# Designing a minibinder against a zebra mussel C1q domain

A phenylalanine lies on a β-strand of the C1q domain-containing protein from Dreissena polymorpha, amid a largely nonpolar patch with polar residues at its edges. The starting design, a 64-residue minibinder, laid two helices across this patch.

Target sequence: MFIISEQSVPLVIFHALLHTGITKHRLPGNQAVAFKTVLVNEGRGYDPATGNFMASVAGVYMFTVQYCPDANSYVYLEITHEGKPLQRSKHFNKDTEVCVSMQAFAKVAMGEKVWVRSLSSGDIWLYQRESYQWNSFAGFLVHL

Starting binder sequence: EDPEEIIEVLYQFLSRAKALLRKAKRKLKEDDSAADKKLIKLLEKMLKKIEQYLKIYKKKLAKQ

Backbone model:
Amino acid sequence: MFIISEQSVPLVIFHALLHTGITKHRLPGNQAVAFKTVLVNEGRGYDPATGNFMASVAGVYMFTVQYCPDANSYVYLEITHEGKPLQRSKHFNKDTEVCVSMQAFAKVAMGEKVWVRSLSSGDIWLYQRESYQWNSFAGFLVHL
Amino acid sequence: EDPEEIIEVLYQFLSRAKALLRKAKRKLKEDDSAADKKLIKLLEKMLKKIEQYLKIYKKKLAKQ
């Protein structure tokens, strides 16, 4: 057969939430944010204990983060690849129910890690509602 | 590996990729940049890949 199989590229996809249910989350500043509720982890690259995605397949990935600051809260987050910024987003929520999202594309080598970290100097407060306002981290292998 | 969960996440990526592609195409009209052309190609690859996986996983779900 002269045709290369279209199924030769593995699916690598993960989707994790900070928590399920309705709750406020206080997280320390200047630290990784671990999204501990794993919904999907195809390819087994995401580790909820650390909040790290580690690529088992080298390639170009898209990462997306949604975060929902609590009222009167300042949140400053970064999608981080091996300690270097891919994308940053900050938002001060005065008094509304709001979620903000950011995305990044990156070439990630085998064994390299991508995670979300807080750049805030102090604690951050995130709010989650079960039916909406989900704080989430997800990634998808686009191509090799 | 739950096909329903995977399909749901694929749709989330599909929606995001489409929104980014629309934005990139608008920017390309304003600023004919190599960076915008590269991003558009990447997003189009992503959309094709997502549609292929959606077909696969929807077929798996229908067999259950």
């Amino acid at each position: 057969m002269f045709i290369i199989s279209e199924q030769s590229v593995p699916l690598v996809i993960f989707h994790a939430l900070l928590h399920t249910g309705i709750t406020k989350h206080r997280l320390p500043g200047n630290q990784a944010v671990a999204f501990k509720t794993v919904l999907v982890n195809e390819g087994r690259g995401y580790d909820p204990a650390t909040g790290n995605f580690m690529a088992s397949v080298a390639g170009v990935y898209m990462f997306t983060v949604q975060y929902c600051p609590d009222a009167n809260s300042y949140v400053y987050l970064e999608i981080t690849h091996e300690g270097k910024p891919l994308q940053r987003s900050k938002h001060f929520n005065k008094d509304t129910e709001v979620c903000v999202s950011m995305q990044a594309f990156a070439k990630v080598a085998m064994g390299e890690k991508v995670w979300v970290r807080s750049l805030s100097s102090g604690d951050i407060w995130l709010y989650q509602r079960e039916s909406y306002q989900w704080n989430s981290f997800a990634g998808f292998l686009v191509h090799l | 590996e739950d096909p329903e969960e995977i399909i749901e996440v694929l749709y989330q990526f599909l929606s995001r990729a489409k929104a980014l592609l629309r934005k990139a195409k608008r920017k390309l009209k304003e600023d004919d940049s190599a960076a915008d052309k590269k991003l558009i190609k990447l997003l189009e690859k992503m959309l094709k890949k997502i549609e292929q996986y959606l077909k696969i996983y929807k077929k798996k779900l229908a067999k259950q």

That phenylalanine, the target's F140, met the binder's L10 and F13 from the first helix and M46, K49, I50 and Y53 from the second. All structures and changes in binding described here were computed, and none was measured. Each trial was built on and compared with the current lead, which at first was the starting design.

## Trial 1: I50F

The binder's I50, on the second helix, rested against the target's F140. With phenylalanine in its place, the design was expected to be a much weaker binder, and the swap was dropped. No reliable bound arrangement emerged, so the cause is uncertain, but the ring may have been too bulky for the space beside F140.

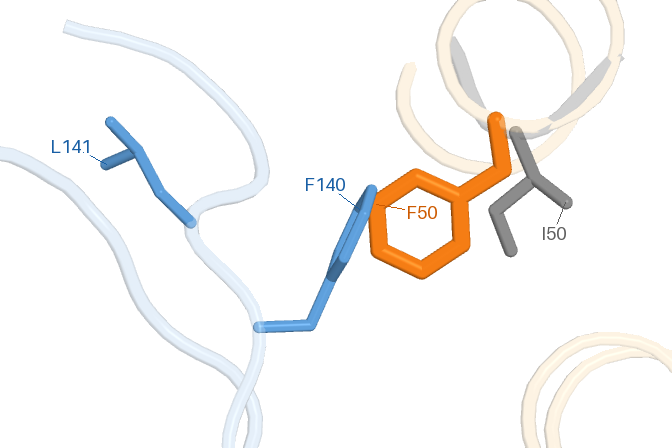
I50F laid onto the earlier design's pose near target F140 and L141, with the old side chain gray, the new one orange and the target's residues blue. Throughout, dashed lines are the polar contacts of just the one model drawn; the text goes by what most predictions agree on, which may be fewer bonds.

## Trial 2: F13Q

The binder's F13 reached from the first helix to the target's I13, M62, T64, A138, G139 and F140. Glutamine here came out far behind in the prediction and was discarded. The complex could not be modelled with confidence. A polar amide was probably a poor filler for this mostly nonpolar hollow.

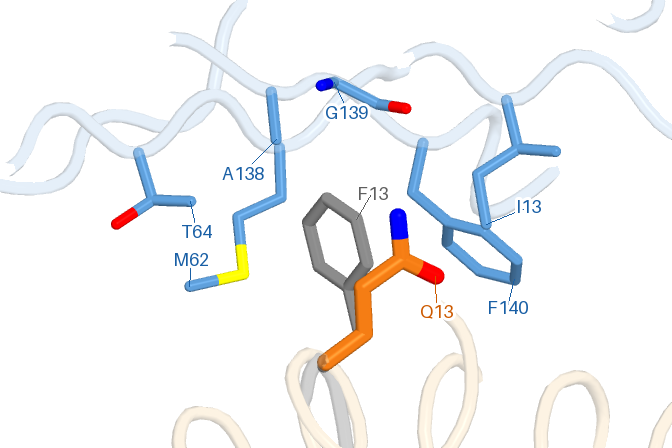
F13Q laid onto the earlier design's pose, with target I13, M62, T64, A138, G139 and F140.

## Trial 3: F13T

Threonine was next to replace the binder's F13 in the hollow around target A138 and G139. The swap was predicted to be severely damaging, and the starting design stayed. Again there was no trustworthy placement of the binder. Threonine is short and partly polar, and likely left the hollow empty.

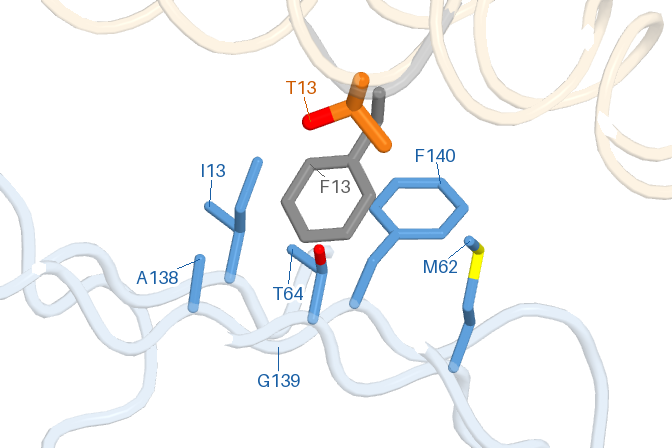
F13T laid onto the earlier design's pose, with target I13, M62, T64, A138, G139 and F140.

## Trial 4: R16D

The binder's R16, a helical turn beyond F13, lay against the target's M62 and Q103. Changing it to aspartate was predicted to be advantageous, and this design became the current lead. D16 kept both contacts and added a hydrogen bond to target T64, while the binder's L20 gained contact with M62. The short carboxylate seems to have suited the threonine hydroxyl, and removing the long arginine may have let the helix settle closer.

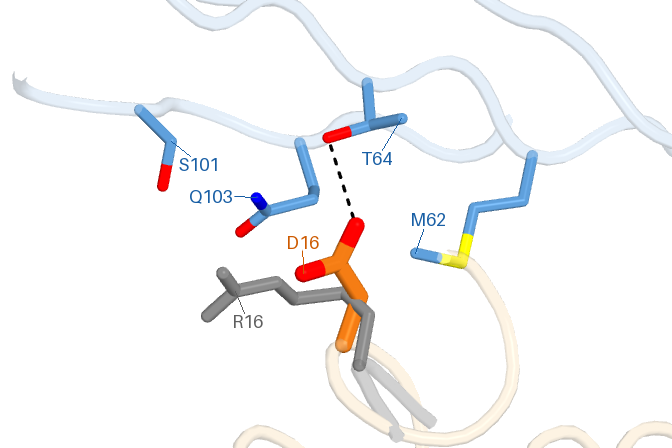
R16D with target M62, T64, S101 and Q103.

## Trial 5: M46L

On the second helix, the binder's M46 touched the target's M62, F105, F140 and V142. Leucine came out level in the prediction and was not adopted. It kept all of these but M62, which the binder's D16 and L20 also lost. Methionine's reach to M62 was apparently dispensable.

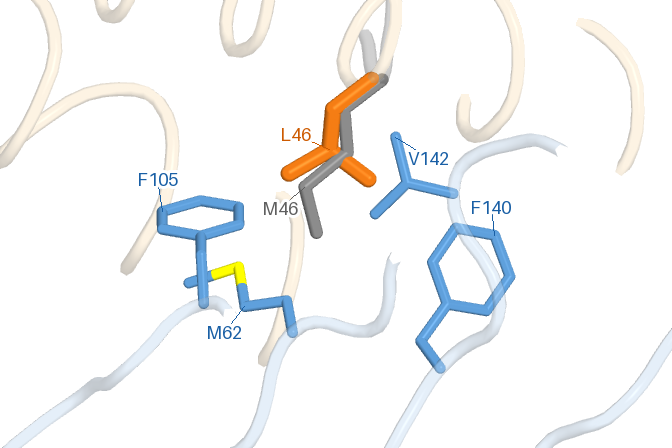
M46L with target M62, F105, F140 and V142.

## Trial 6: E5K

The binder's E5, early in the first helix, only grazed the target's L39 and V40. Reversing its charge with lysine left predicted binding about the same, and the lead was unchanged. K5 was just as peripheral, which probably explains the indifference. Elsewhere, gains such as binder I6 meeting target E42 came with losses, including a hydrogen bond from binder Y53 to the target's L11 backbone.

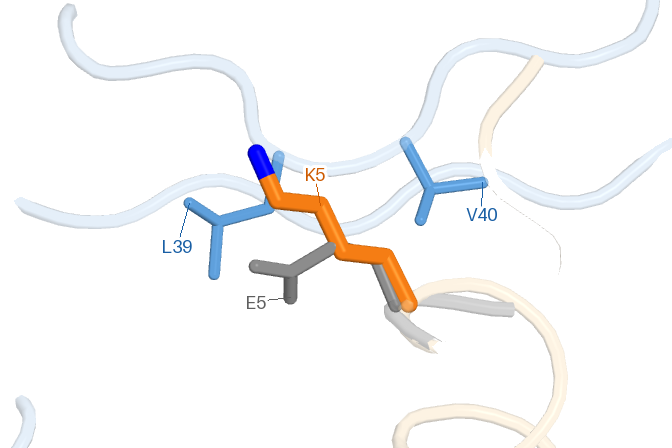
E5K with target L39 and V40.

## Trial 7: K49R

The binder's K49 lay along the target's F140 and V142 and hydrogen-bonded to the V142 backbone. Arginine was predicted to be tolerated, with no advantage, so lysine stayed. R49 kept the bond and the F140 contact, and leaned on target V9 instead of V142. Both side chains offer a long stem ending in a hydrogen-bond donor, which may have made them interchangeable.

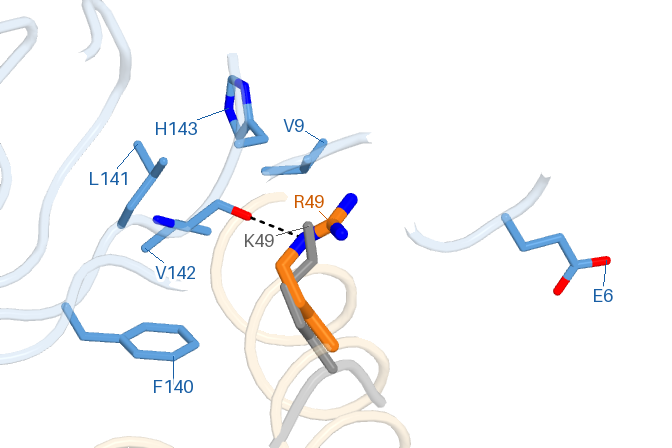
K49R with target E6, V9, F140, L141, V142 and H143.

## Trial 8: Y53F

The binder's Y53 set its ring against the target's L11 and F140 and hydrogen-bonded to the backbone of target V9 and L11. Phenylalanine, which lacks the hydroxyl, was expected to bind about equally well and was not kept. The ring contacts survived and the bonds vanished, suggesting that the bonds had added little.

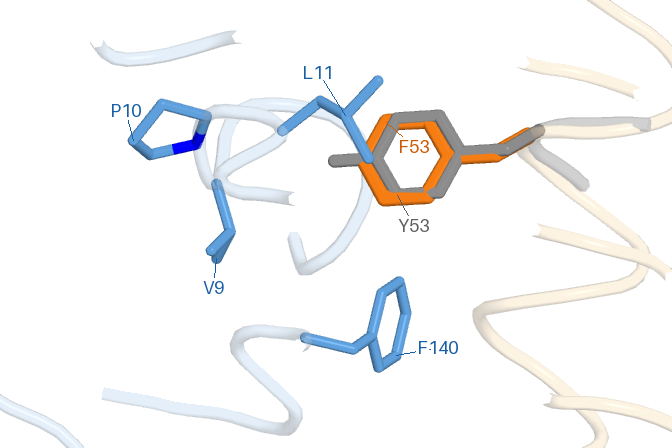
Y53F with target V9, P10, L11 and F140.

## Trial 9: V9E

The binder's V9, on the first helix, nestled against the target's I13, H15 and V40. The glutamate variant was expected to be a weaker binder and was set aside. E9 formed a hydrogen bond to H15 but lost I13, and the binder's L10 came away from target I13 and F140. The new bond probably could not repay the lost packing and the cost of putting a charge among nonpolar groups.

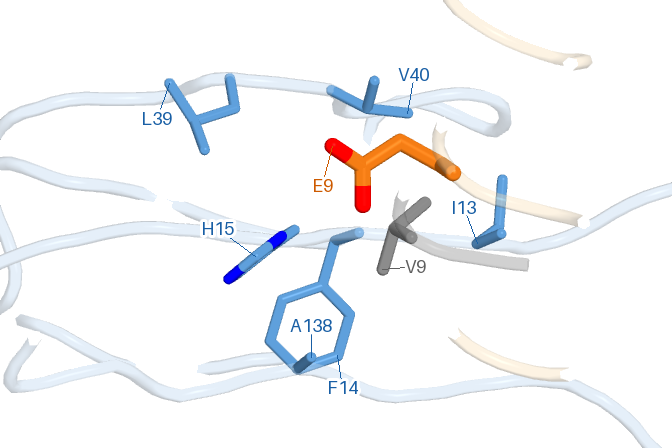
V9E with target I13, F14, H15, L39, V40 and A138.

## Trial 10: L39M

The binder's L39, on the second helix, touched the target's F105. Methionine made no appreciable difference to the prediction, so leucine remained. M39 met the same ring, which appeared to accept either nonpolar partner.

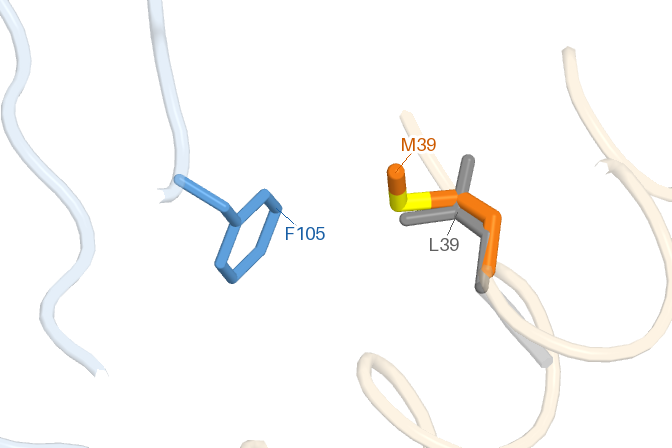
L39M with target F105.

## Trial 11: F13T and Y53V

Two binder rings were swapped together: F13, in the hollow around target A138 and G139, became threonine, and Y53, against target L11 and F140, became valine. The pair came out behind in the prediction and was rejected. T13 merely brushed target I13, while V53 kept only L11. New contacts formed with the target's N-terminal stretch, including a bond from binder K49 to the P10 backbone, but evidently did not compensate. The earlier F13T result makes the emptied hollow a likely cause, though Y53V was never tried alone.

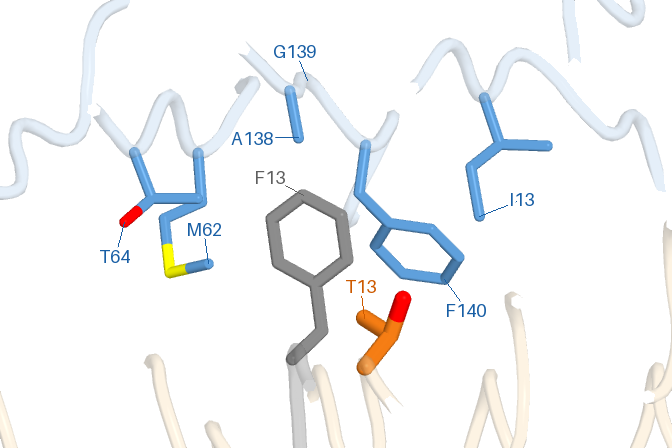
F13T with target I13, M62, T64, A138, G139 and F140.

## Trial 12: L20T

Further along the first helix, the binder's L20 covered the target's M62 and Q103. Threonine was predicted to be damaging and was not carried forward. T20 scarcely reached either residue, and the binder's D16 lost M62 as well. The shorter, more polar side chain likely left this edge of the patch poorly covered.

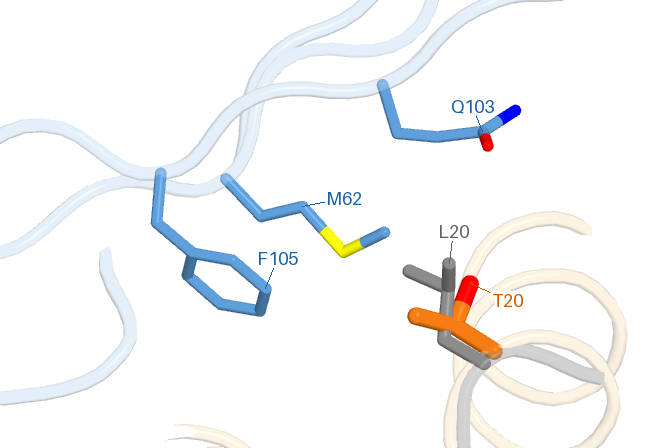
L20T with target M62, Q103 and F105.

## Trial 13: E1S

At the binder's N-terminus, E1 touched the target's V40, N41 and E42 and hydrogen-bonded to the backbone of the last two, with its negative charge close to that of E42. The serine variant was expected to be a stronger binder and took over as the current lead, retaining R16D. S1 kept a bond to the N41 backbone and bonded to E42 through both its backbone and its side chain. The binder's I6 also gained contact with E42. A hydroxyl plausibly turned repulsion between two carboxylates into a favorable pairing.

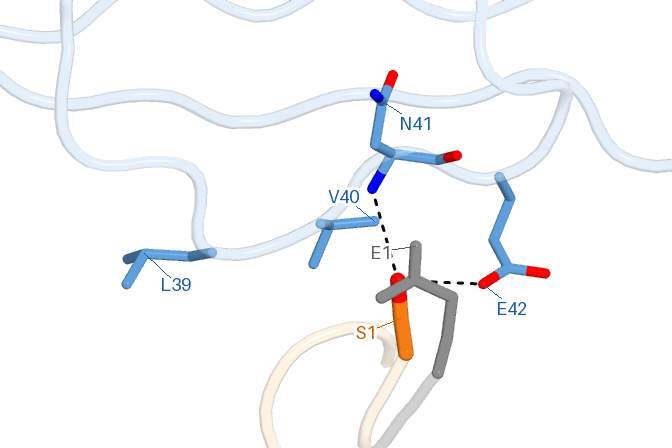
E1S with target L39, V40, N41 and E42.

## Trial 14: F13M

The binder's F13, still touching the target's I13, M62, T64, A138, G139 and F140, was changed to methionine. The prediction put the two about even, and phenylalanine stayed. M13 lost I13 and M62 but held the rest. Set beside glutamine and threonine, this suggested that the hollow needed a long nonpolar side chain, though not necessarily a ring.

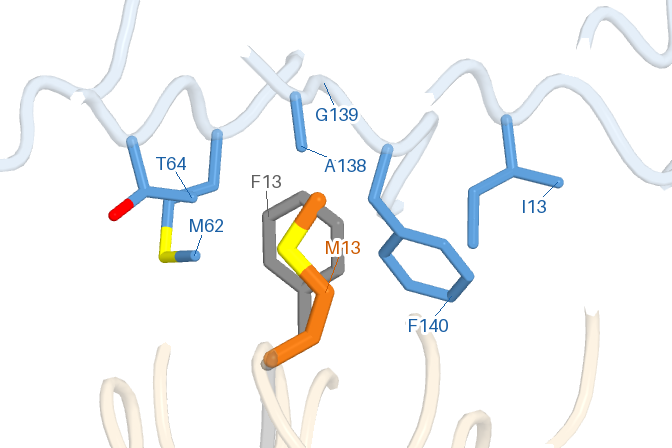
F13M with target I13, M62, T64, A138, G139 and F140.

## Trial 15: K49R

Arginine was tried again at the binder's K49, which in the current lead still touched target F140 and V142 and bonded to the V142 backbone. Predicted binding hardly moved, and the swap was left out. As before, R49 preserved the bond and lay against target V9 and F140, so the two basic residues again looked equivalent.

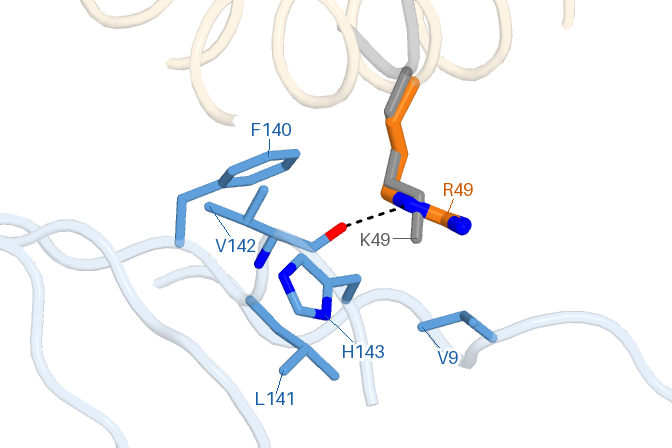
K49R with target V9, F140, L141, V142 and H143.

## Trial 16: Y53W

The binder's Y53, which lay against the target's L11 and F140 and bonded to the backbone of target V9, became tryptophan. This was predicted to be tolerated without gain, and the current lead stood. W53 gave up the bond and added contact with target P10. The position seemed to have room for any of the three aromatic rings tried.

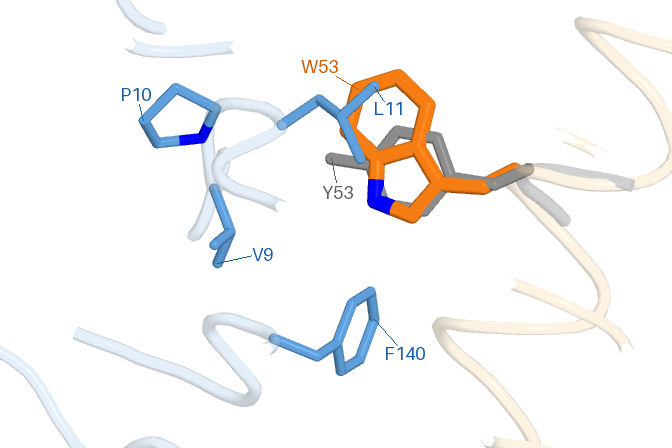
Y53W with target V9, P10, L11 and F140.

## Trial 17: M46A and Y53W

The binder's M46, touching the target's M62, F105, F140 and V142, became alanine, while its Y53, beside target L11 and F140 and bonded to the V9 backbone, became tryptophan. This design came out ahead in the prediction and became the current lead with both swaps.

A46 touched only F105 and V142, and W53 only P10 and L11. On the first helix, binder F13 reached target F63, A17 met M62, and D16 gained a hydrogen bond to Q103. Some contacts were lost, including binder L10 with target F140 and binder K45 with target H143.

Since Y53W alone had been neutral, the gain points to M46A, at least alongside tryptophan, as alanine was never tried by itself. Removing bulk may have let the first helix seat better, which the similarly sized leucine would not have allowed.

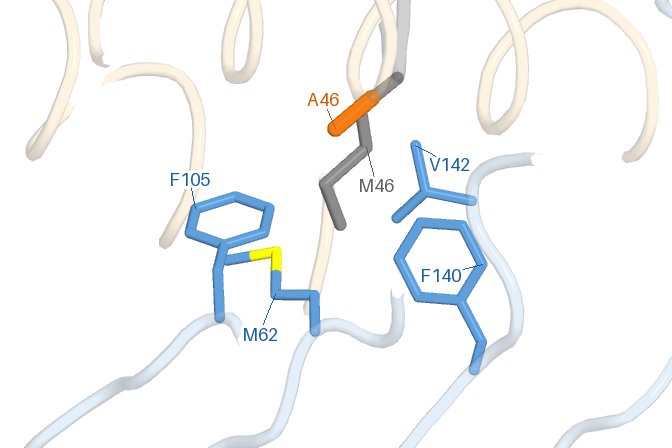
M46A with target M62, F105, F140 and V142.

## The final design

The best design overall carried E1S, R16D, M46A and Y53W. It was expected to be a much stronger binder than the starting design, and its interface was modelled with confidence.

Final binder sequence: SDPEEIIEVLYQFLSDAKALLRKAKRKLKEDDSAADKKLIKLLEKALKKIEQWLKIYKKKLAKQ

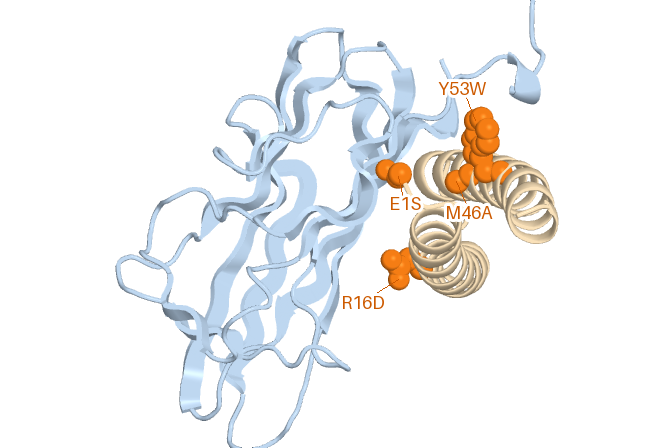
The whole final complex, with the target pale blue, the binder pale orange and the side chains that differ from the start as orange spheres.

## What this target wants from a binder

The predictions favor a nonpolar center with short polar residues at its edges. Binder position 13 needs a large hydrophobic side chain, phenylalanine or methionine, over the target's A138 and G139. Around it, they favor valine at binder position 9 against target I13 and H15, leucine at 20 near target Q103, and isoleucine at 50 against target F140. The binder's leucines at 39, 42 and 43 cover target F105, and methionine also serves at 39.

At the edges, the predictions favor aspartate at binder position 16, bonding to target T64 and Q103, and serine at position 1, bonding to target E42. Position 49 accepts lysine or arginine, and 53 accepts an aromatic ring against target L11, with no need for a hydroxyl. With tryptophan there, a small alanine is preferred to methionine at 46.

The predictions argue against polar side chains at binder position 13, a short polar one at 20, a carboxylate at 9 or beside target E42, and a bulky ring at 50.